The target is a DUF721 domain-containing protein from Bacteroidota.

Target sequence: MAQFKRSNEQSMGEALSQWLDRYRLRQGTDNSRVLQAWDEIMGPSVARQTSRKKVENGILVIQLDSAVVRKELLMMKGKIVSSINEHVGRNAIKDVQIF

Starting nanobody binder, numbered sequentially like the target: DVQLVESGGGLVQPGGSLRLSCVASGFTFSRYAMGWVRQAPGKGLEWVSEIAAFGLPLYADSVKGRFAISRDNAKNTLYLQMNRLKPEDTAVYYCARGESENGGYAYAGQGTQVTVSS

A model of the two together, with the target as the first chain:
């Protein structure tokens, strides 16, 4: 109860550390939600053909085994970005790149 | 609770058409890919068609060009238009929701019987 100064000084260091931890956790959670959203939005067939997926700098990077599906999805990138962000509940990605 | 209710099956002659419907509740329909699977008498499940949350359709080779999958996200309803039906299409048709894990389907309704017979 009479520890405001000591508590305040320790609280500043703990608050900064907690903020950094929450920031890192939030970024990881968003990326994980984006990767899960890809599978749920596209469905089992596309998910099985997705050989690599990752999020870098707000861009969802996808590698697909099927050239036909890749061509169709490239024509729909805007819908993909919108569907992912609606699924996550915020603007988690700004673009999708499909290879 | 996730609920899927199929309807629209029946008896039809070869060359005929049927339209199946699946009304979904208990989840955010627009966030998930949806699919149709079927089971012929004495056989295992066969994947028929799948549609992405944003509307991209995919088909099994055996139905491509004859069947058309669609969805109305505002009505929480999945459709399968089946044209030029063949006796080989005779089966119980199930609506199913896509899942992320293992690239499979979860939750299926009770099914609707389609019988194609002369």
């Amino acid at each position: 109860m009479a520890q405001f100064k000591r508590s305040n000084e320790q609280s500043m260091g703990e608050a900064l550390s907690q903020w950094l931890d929450r920031y890192r956790l939030r970024q990881g959670t968003d990326n994980s939600r984006v990767l899960q959203a890809w599978d749920e939005i596209m469905g089992p067939s596309v998910a099985r053909q997705t050989s690599r997926k990752k999020v870098e700098n707000g861009i969802l990077v996808i590698q697909l085994d099927s050239a036909v599906v890749r061509k169709e999805l490239l024509m729909m990138k805007g819908k993909i970005v919108s569907s992912i962000n609606e699924h996550v509940g915020r603007n988690a990605i700004k673009d999708v790149q499909i290879f | 609770d996730v609920q899927l209710v199929e309807s629209g099956g029946g008896l039809v002659q070869p060359g005929g058409s049927l339209r199946l419907s699946c009304v979904a509740s208990g989840f955010t329909f627009s966030r998930y890919a949806m699919g149709w699977v079927r089971q012929a008498p004495g056989k295992g499940l066969e994947w028929v068609s799948e549609i992405a949350a944003f509307g991209l359709p995919l088909y099994a080779d055996s139905v491509k060009g004859r069947f058309a999958i669609s969805r109305d996200n505002a009505k929480n309803t999945l459709y399968l238009q089946m044209n030029r039906l063949k006796p080989e299409d005779t089966a119980v048709y199930y609506c199913a929701r896509g899942e992320s894990e293992n690239g499979g389907y979860a939750y299926a309704g009770q099914g609707t019987q389609v019988t194609v017979s002369s």

Nothing here is measured in an experiment: all structures and all effects on binding are a model's predictions.

Variant 1. What follows from changing the binder's S to A at position 100?

Result: Predicted binding is essentially unchanged, and the starting design remains the running best. Alanine rests against target D39 and E40 just as serine does, which suggests that the hydroxyl adds little here.

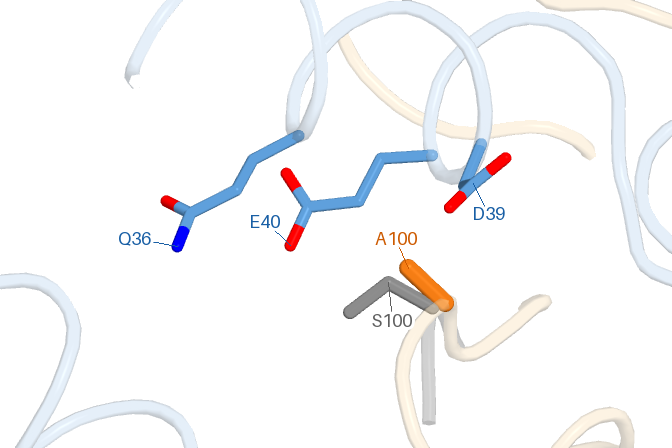
S to A at position 100 beside target Q36, D39 and E40, with the old side chain gray, the new one orange and target residues blue. Only one of the repeated predictions is pictured each time, with dashes for its possible hydrogen bonds; the text follows the consensus of the predictions, so the two can differ.

Variant 2. How does the binder fare with R to Y at position 31, A to I at position 53 and Y to R at position 105?

Result: The predicted effect is strongly negative, and none is kept. Originally, binder R31 hydrogen-bonds to target H87, A53 packs and pairs backbones with target I41, and Y105 lies against target P44. The variant cannot be placed reliably. Isoleucine may crowd the backbone pairing, but no substitution can be singled out.

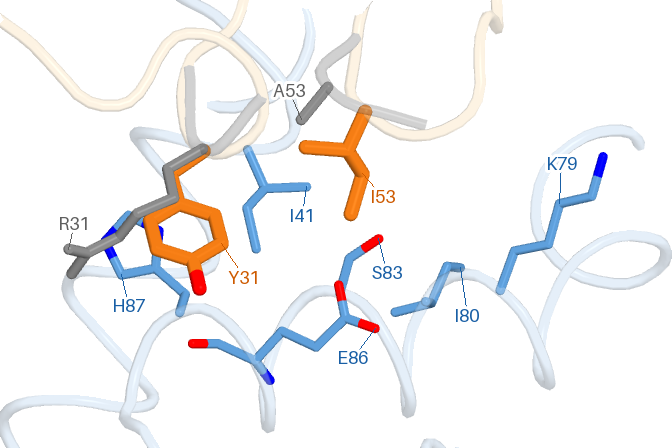
R to Y at position 31 and A to I at position 53, near target I41, E86 and H87.

Variant 3. What about A to V at position 33 with S to N at position 100?

Result: Predicted binding falls sharply, so the start stands. No dependable complex emerges. Binder A33 shares a backbone hydrogen bond with target E40, and such a close approach may leave no room for branched valine. Asparagine at 100, beside target D39 and E40, could also contribute.

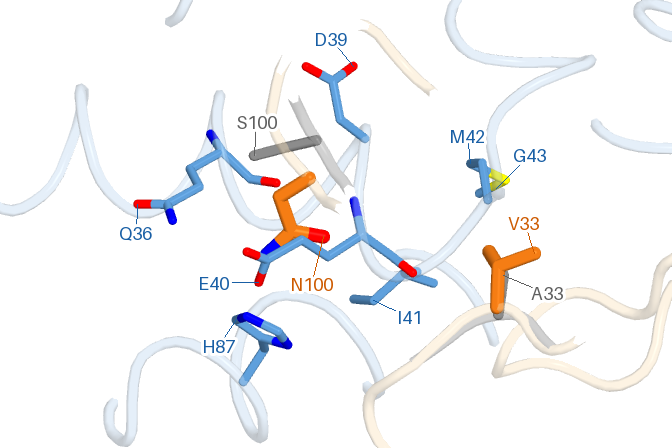
A to V at position 33 and S to N at position 100, near target D39, E40 and I41.

Variant 4. What does G to K at position 103 do?

Result: Predicted binding is improved, giving a new running best. Binder G103 has a backbone hydrogen bond to target R48, whereas the lysine, in a shifted pose, only grazes target Q10. These contacts do not explain the gain.

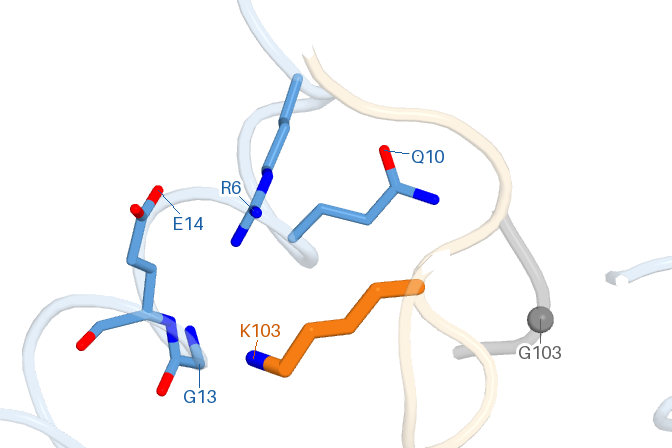
G to K at position 103, with target R6, Q10, G13 and E14.

Variant 5. What comes of R to Y at position 31 with K to P at position 103?

Result: The predicted effect is positive, and both carry forward. Binder R31 touches only target H87, while tyrosine lies against E86 and H87 and hydrogen-bonds to the E86 backbone. Binder P103 meets target P44 and A47, and its backbone bonds to target R48. The binder also moves and engages the target's N-terminal segment: its V37 and Y105 contact target F4, and Y105 pairs backbones with target Q3. The broader interface plausibly helps, though the credit cannot be divided.

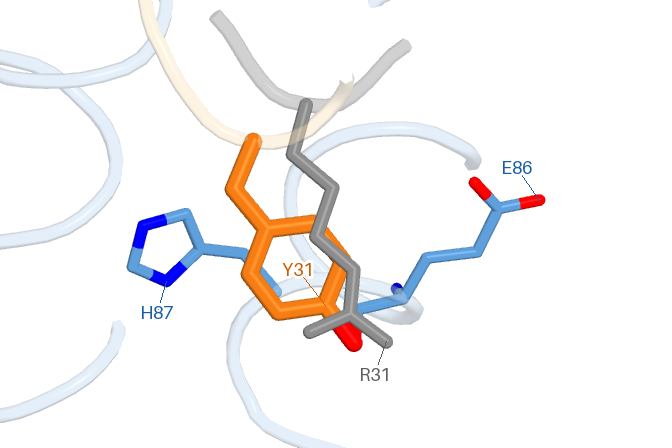
R to Y at position 31, beside target E86 and H87.

Variant 6. What is the effect of G to E at position 104?

Result: Predicted binding is reduced, so glycine stays. It brushes target Q3 and P44, while glutamate finds no lasting partner. The pose changes, separating binder V37 and L45 from target F4 and binder P103 from target A47. The cost therefore seems to arise at other positions.

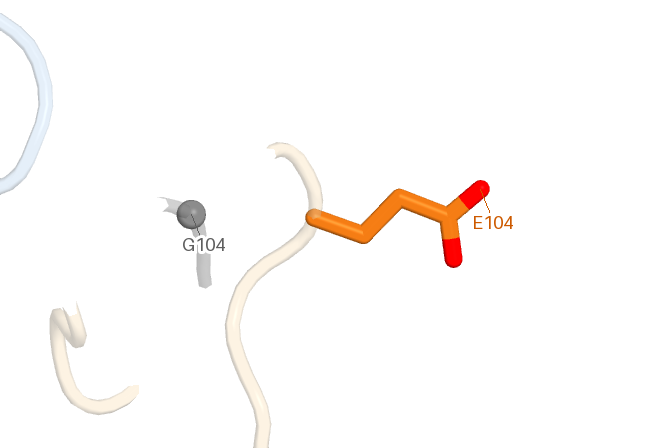
G to E at position 104, with no target residue near enough to draw.

Variant 7. How does Y to M at position 105 compare with the running best?

Result: It lowers predicted binding and is dropped. Binder Y105 contacts target A2, F4 and P44 and pairs backbones with Q3 and K5. Methionine retains only P44, and as the binder moves, its V37 and L45 leave target F4. A flexible chain apparently cannot support the N-terminal segment as the broad ring does.

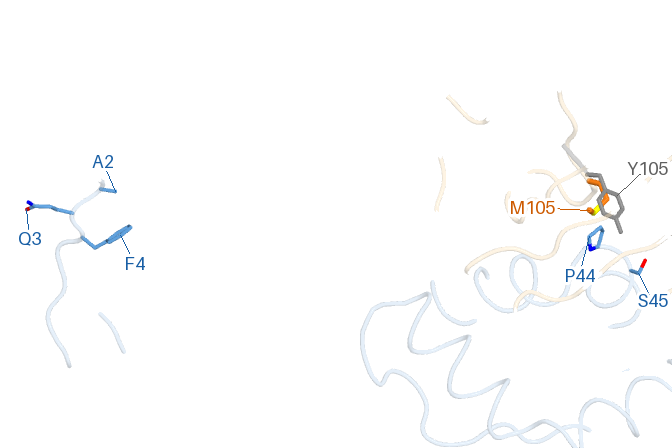
Y to M at position 105, with target A2, Q3, F4, P44 and S45.

Variant 8. And Y to H at position 105?

Result: The predicted effect is negative, and tyrosine remains. Histidine holds none of its contacts steadily. Binder P103 also loses target P44 and A47, and binder Y107 loses its backbone pairing with target K5. A smaller, more polar ring seems insufficient in this pose.

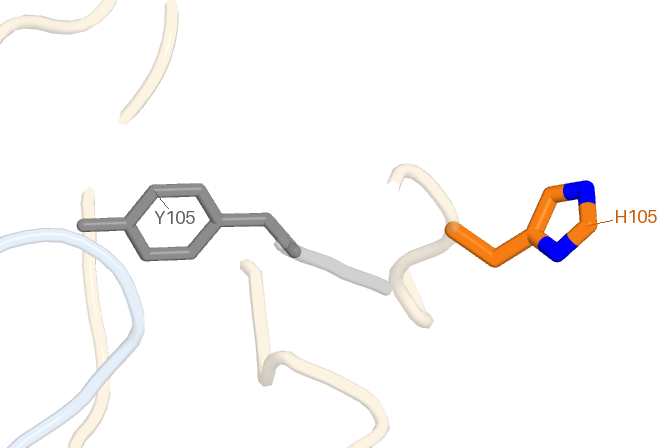
Y to H at position 105, with no target residue within drawing range.

Variant 9. What happens with G to K at position 104?

Result: Predicted binding declines, leaving the running best as it is. Lysine makes no stable target contact, and the backbone bonds from binder Y105 and Y107 to the target's N-terminal segment disappear. Since either charge hurts, this arrangement may depend on glycine's small size or backbone freedom.

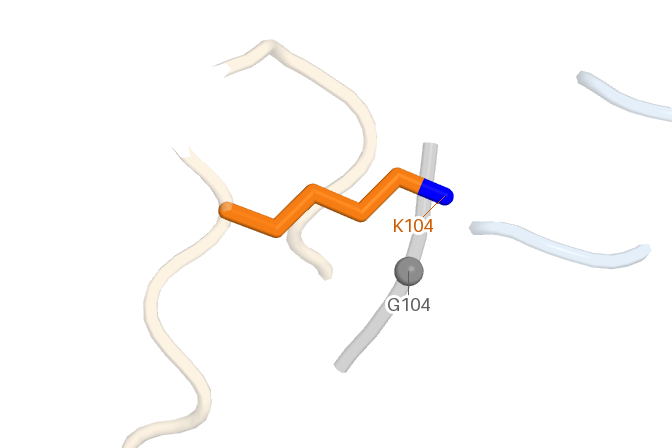
G to K at position 104, with no target residue close enough to show.

Variant 10. What do A to G at position 33, L to F at position 56 and P to K at position 103 do together?

Result: They improve predicted binding, and all three enter the running best. Binder G33 pairs backbones with target I41 as well as E40, perhaps because losing the methyl allows a closer approach. Binder F56 keeps leucine's contacts with target E72, L73 and M76 and reaches V69, covering more of a largely hydrophobic patch. Binder K103 lies along target A47 and R48 and retains the backbone bond to R48, despite the like charge of target K53 nearby.

The pose shifts, and binder Y105 releases target Q3, F4 and K5, so those contacts are apparently dispensable in this arrangement. No substitution's share of the gain is isolated.

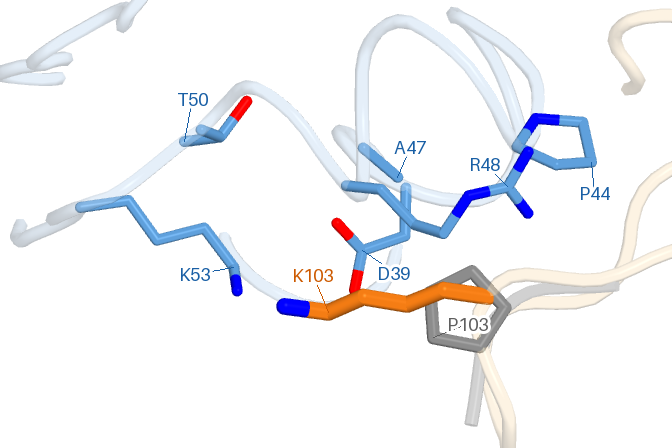
P to K at position 103, with target P44, A47, R48 and K53.

Variant 11. What follows from F to A at position 54, F to I at position 56 and Y to W at position 107?

Result: Predicted binding is greatly reduced, and the set is discarded. The model finds no convincing pose. Binder F54 normally sits among target I41, M42, L73, M76, K79 and I80, with binder F56 alongside, while Y107 only skims target F4 and K5. Emptying the F54 pocket is a likely cause, though the other substitutions may matter.

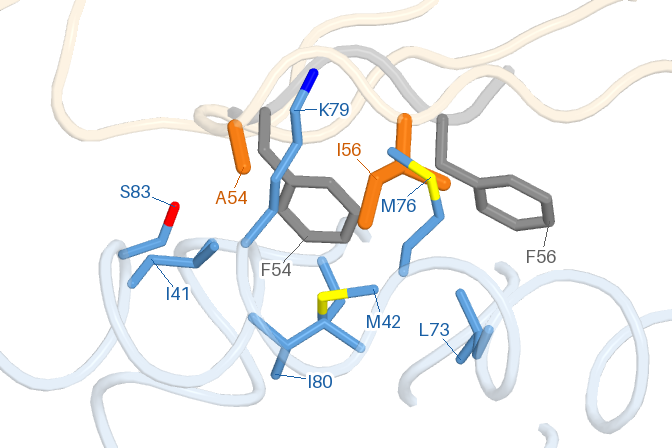
F to A at position 54 and F to I at position 56, near target I41, M42, L73 and M76.

Variant 12. How does the binder respond to E to R at position 50?

Result: The predicted effect is strongly negative, so glutamate stays. Binder E50 fits against target G43, P44 and S45, hydrogen-bonding to both the backbone and side chain of S45. This is the start of a helix, where exposed backbone NH groups suit a carboxylate. Arginine is longer, positive and a hydrogen-bond donor, which may explain why no reliable pose is found.

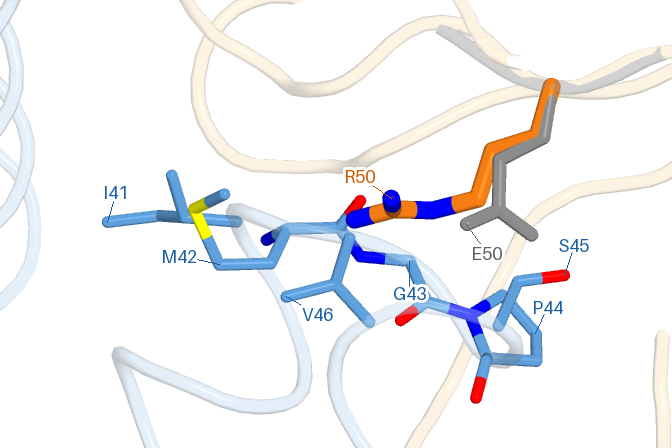
E to R at position 50, beside target G43, P44, S45 and V46.

Variant 13. What does F to E at position 54 do?

Result: Predicted binding drops steeply, and phenylalanine is retained. The variant has no trustworthy placement. Glutamate would put a charge among target I41, M42, L73, M76 and I80 and remove the ring that fills the space. This single substitution supports reading binder F54 as a hydrophobic anchor.

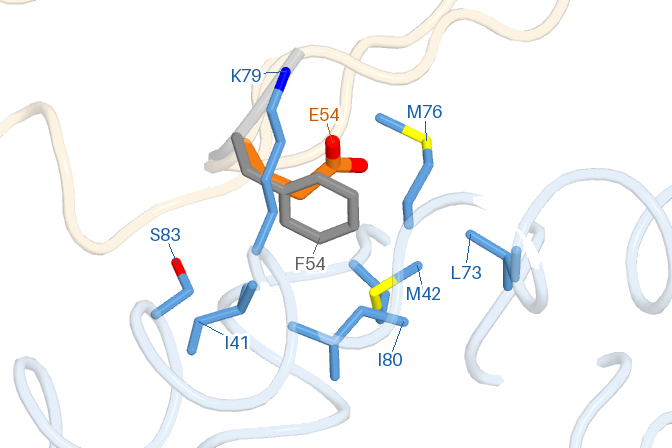
F to E at position 54, among target I41, M42, L73, M76, K79 and I80.

Variant 14. What comes of Y to R at position 32, E to S at position 50 and Y to W at position 105?

Result: The predicted effect is roughly neutral, and the running best stands. Binder R32 keeps tyrosine's contact with target E40 and adds a salt bridge, while W105 still meets target P44. Binder S50 scarcely reaches target S45, but binder W47 and L58 now contact that residue, W47 with a hydrogen bond. These gains may offset the loss of glutamate's bonds.

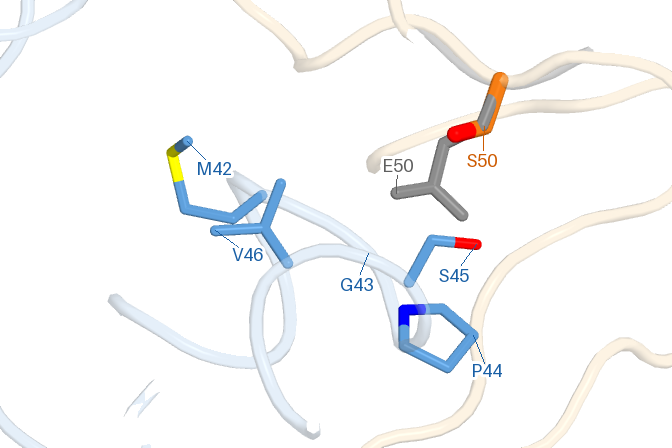
E to S at position 50, with target G43, P44, S45 and V46.

Variant 15. What about E to N at position 50, G to W at position 98 and S to R at position 100?

Result: Predicted binding is much weaker, and none is adopted. Binder N50 bonds to the side chain of target S45 but no longer to its backbone. Binder W98 presses on target E40, G43 and P44, where glycine hardly touches, and R100 trades contact with target E40 for a salt bridge to D39. The binder shifts, and its K103 loses target A47 and the bond to R48. Added bulk may be displacing it from a better fit.

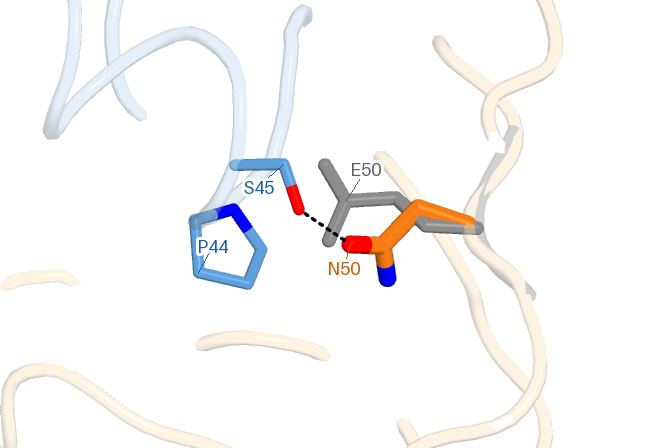
E to N at position 50, beside target P44 and S45.

Variant 16. What happens with G to K at position 104 in the current running best?

Result: Predicted binding is improved, and the lysine is kept. Like glycine, it only brushes target P44 and R48. Elsewhere, binder L58 gains contact with target V46, and binder E99 no longer sits close to the like-charged target E40, so the benefit looks indirect. The same substitution hurts in variant 9, possibly because that background relies on N-terminal backbone bonds that binder Y105 has since given up.

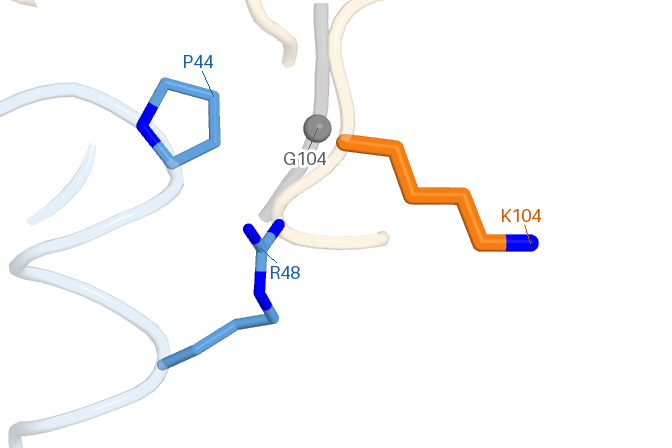
G to K at position 104, with target P44 and R48.

Variant 17. How do Y to F at position 31, A to R at position 52 and S to T at position 100 fare?

Result: Their predicted effect is large and negative, and they are dropped. Binder F31 keeps target E86 and H87, while T100 loses target D39 but bonds to E40. Binder R52 adds a bond to the target M42 backbone and reaches V46, where alanine simply touches M42. The pose moves, and binder E50 and L58 lose their hold on target V46, suggesting that arginine crowds its neighbors.

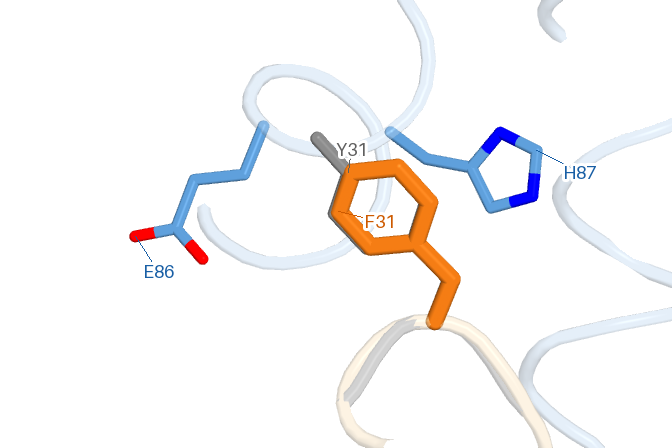
Y to F at position 31, beside target E86 and H87.

Variant 18. What is the effect of Y to R at position 31 with K to M at position 103?

Result: Predicted binding is reduced, and neither is kept. Binder R31 touches target H87 but loses E86. Binder M103 preserves lysine's contacts with target A47 and R48 without placing a charge near K53. The contacts point toward position 31 as the cause, but the pairing leaves this uncertain.

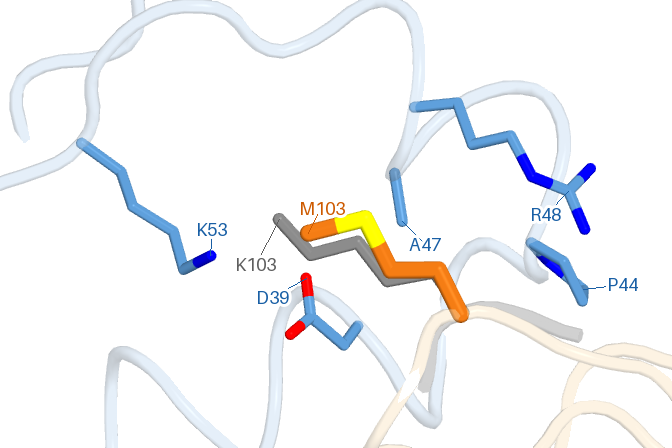
K to M at position 103, with target P44, A47, R48 and K53.

The overall best is variant 16, whose predicted binding is far better than the start's. It carries R to Y at position 31, A to G at position 33, L to F at position 56, and G to K at positions 103 and 104.

Final sequence: DVQLVESGGGLVQPGGSLRLSCVASGFTFSYYGMGWVRQAPGKGLEWVSEIAAFGFPLYADSVKGRFAISRDNAKNTLYLQMNRLKPEDTAVYYCARGESENKKYAYAGQGTQVTVSS

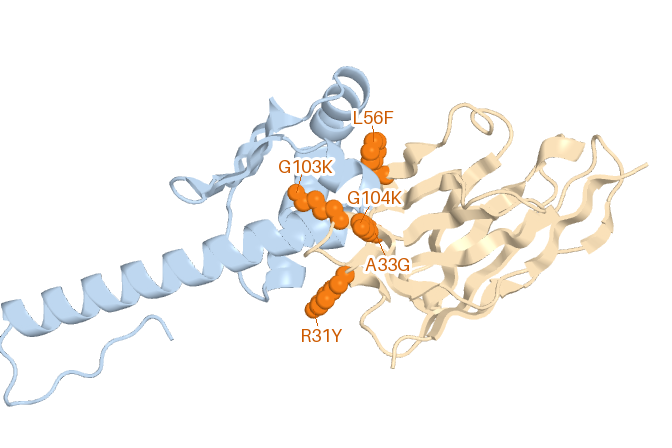
The whole final complex, with the target pale blue, the binder pale orange and side chains that differ from the start as orange spheres.

The predictions favor large hydrophobic side chains at binder positions 54 and 56, where two phenylalanines cover target I41, M42, V69, L73, M76 and I80. They favor small residues at binder 33, 52 and 53, which appear to let the backbone pair with target E40 and I41. Binder E50 suits the helix start at target S45 and V46, although serine is tolerated alongside other substitutions. Around this core, the preferred design sets Y31 against target E86 and H87, K103 along target A47 and R48, and an aromatic ring at 105 on target P44.

The predictions argue against glutamate at binder 54 and arginine at 50 and, less certainly because those substitutions come in groups, against added bulk at 33, 52, 53 and 98. Position 104 depends on its surroundings: glycine is favored while the neighboring residues pair with the target's N-terminal segment, and lysine in the final arrangement.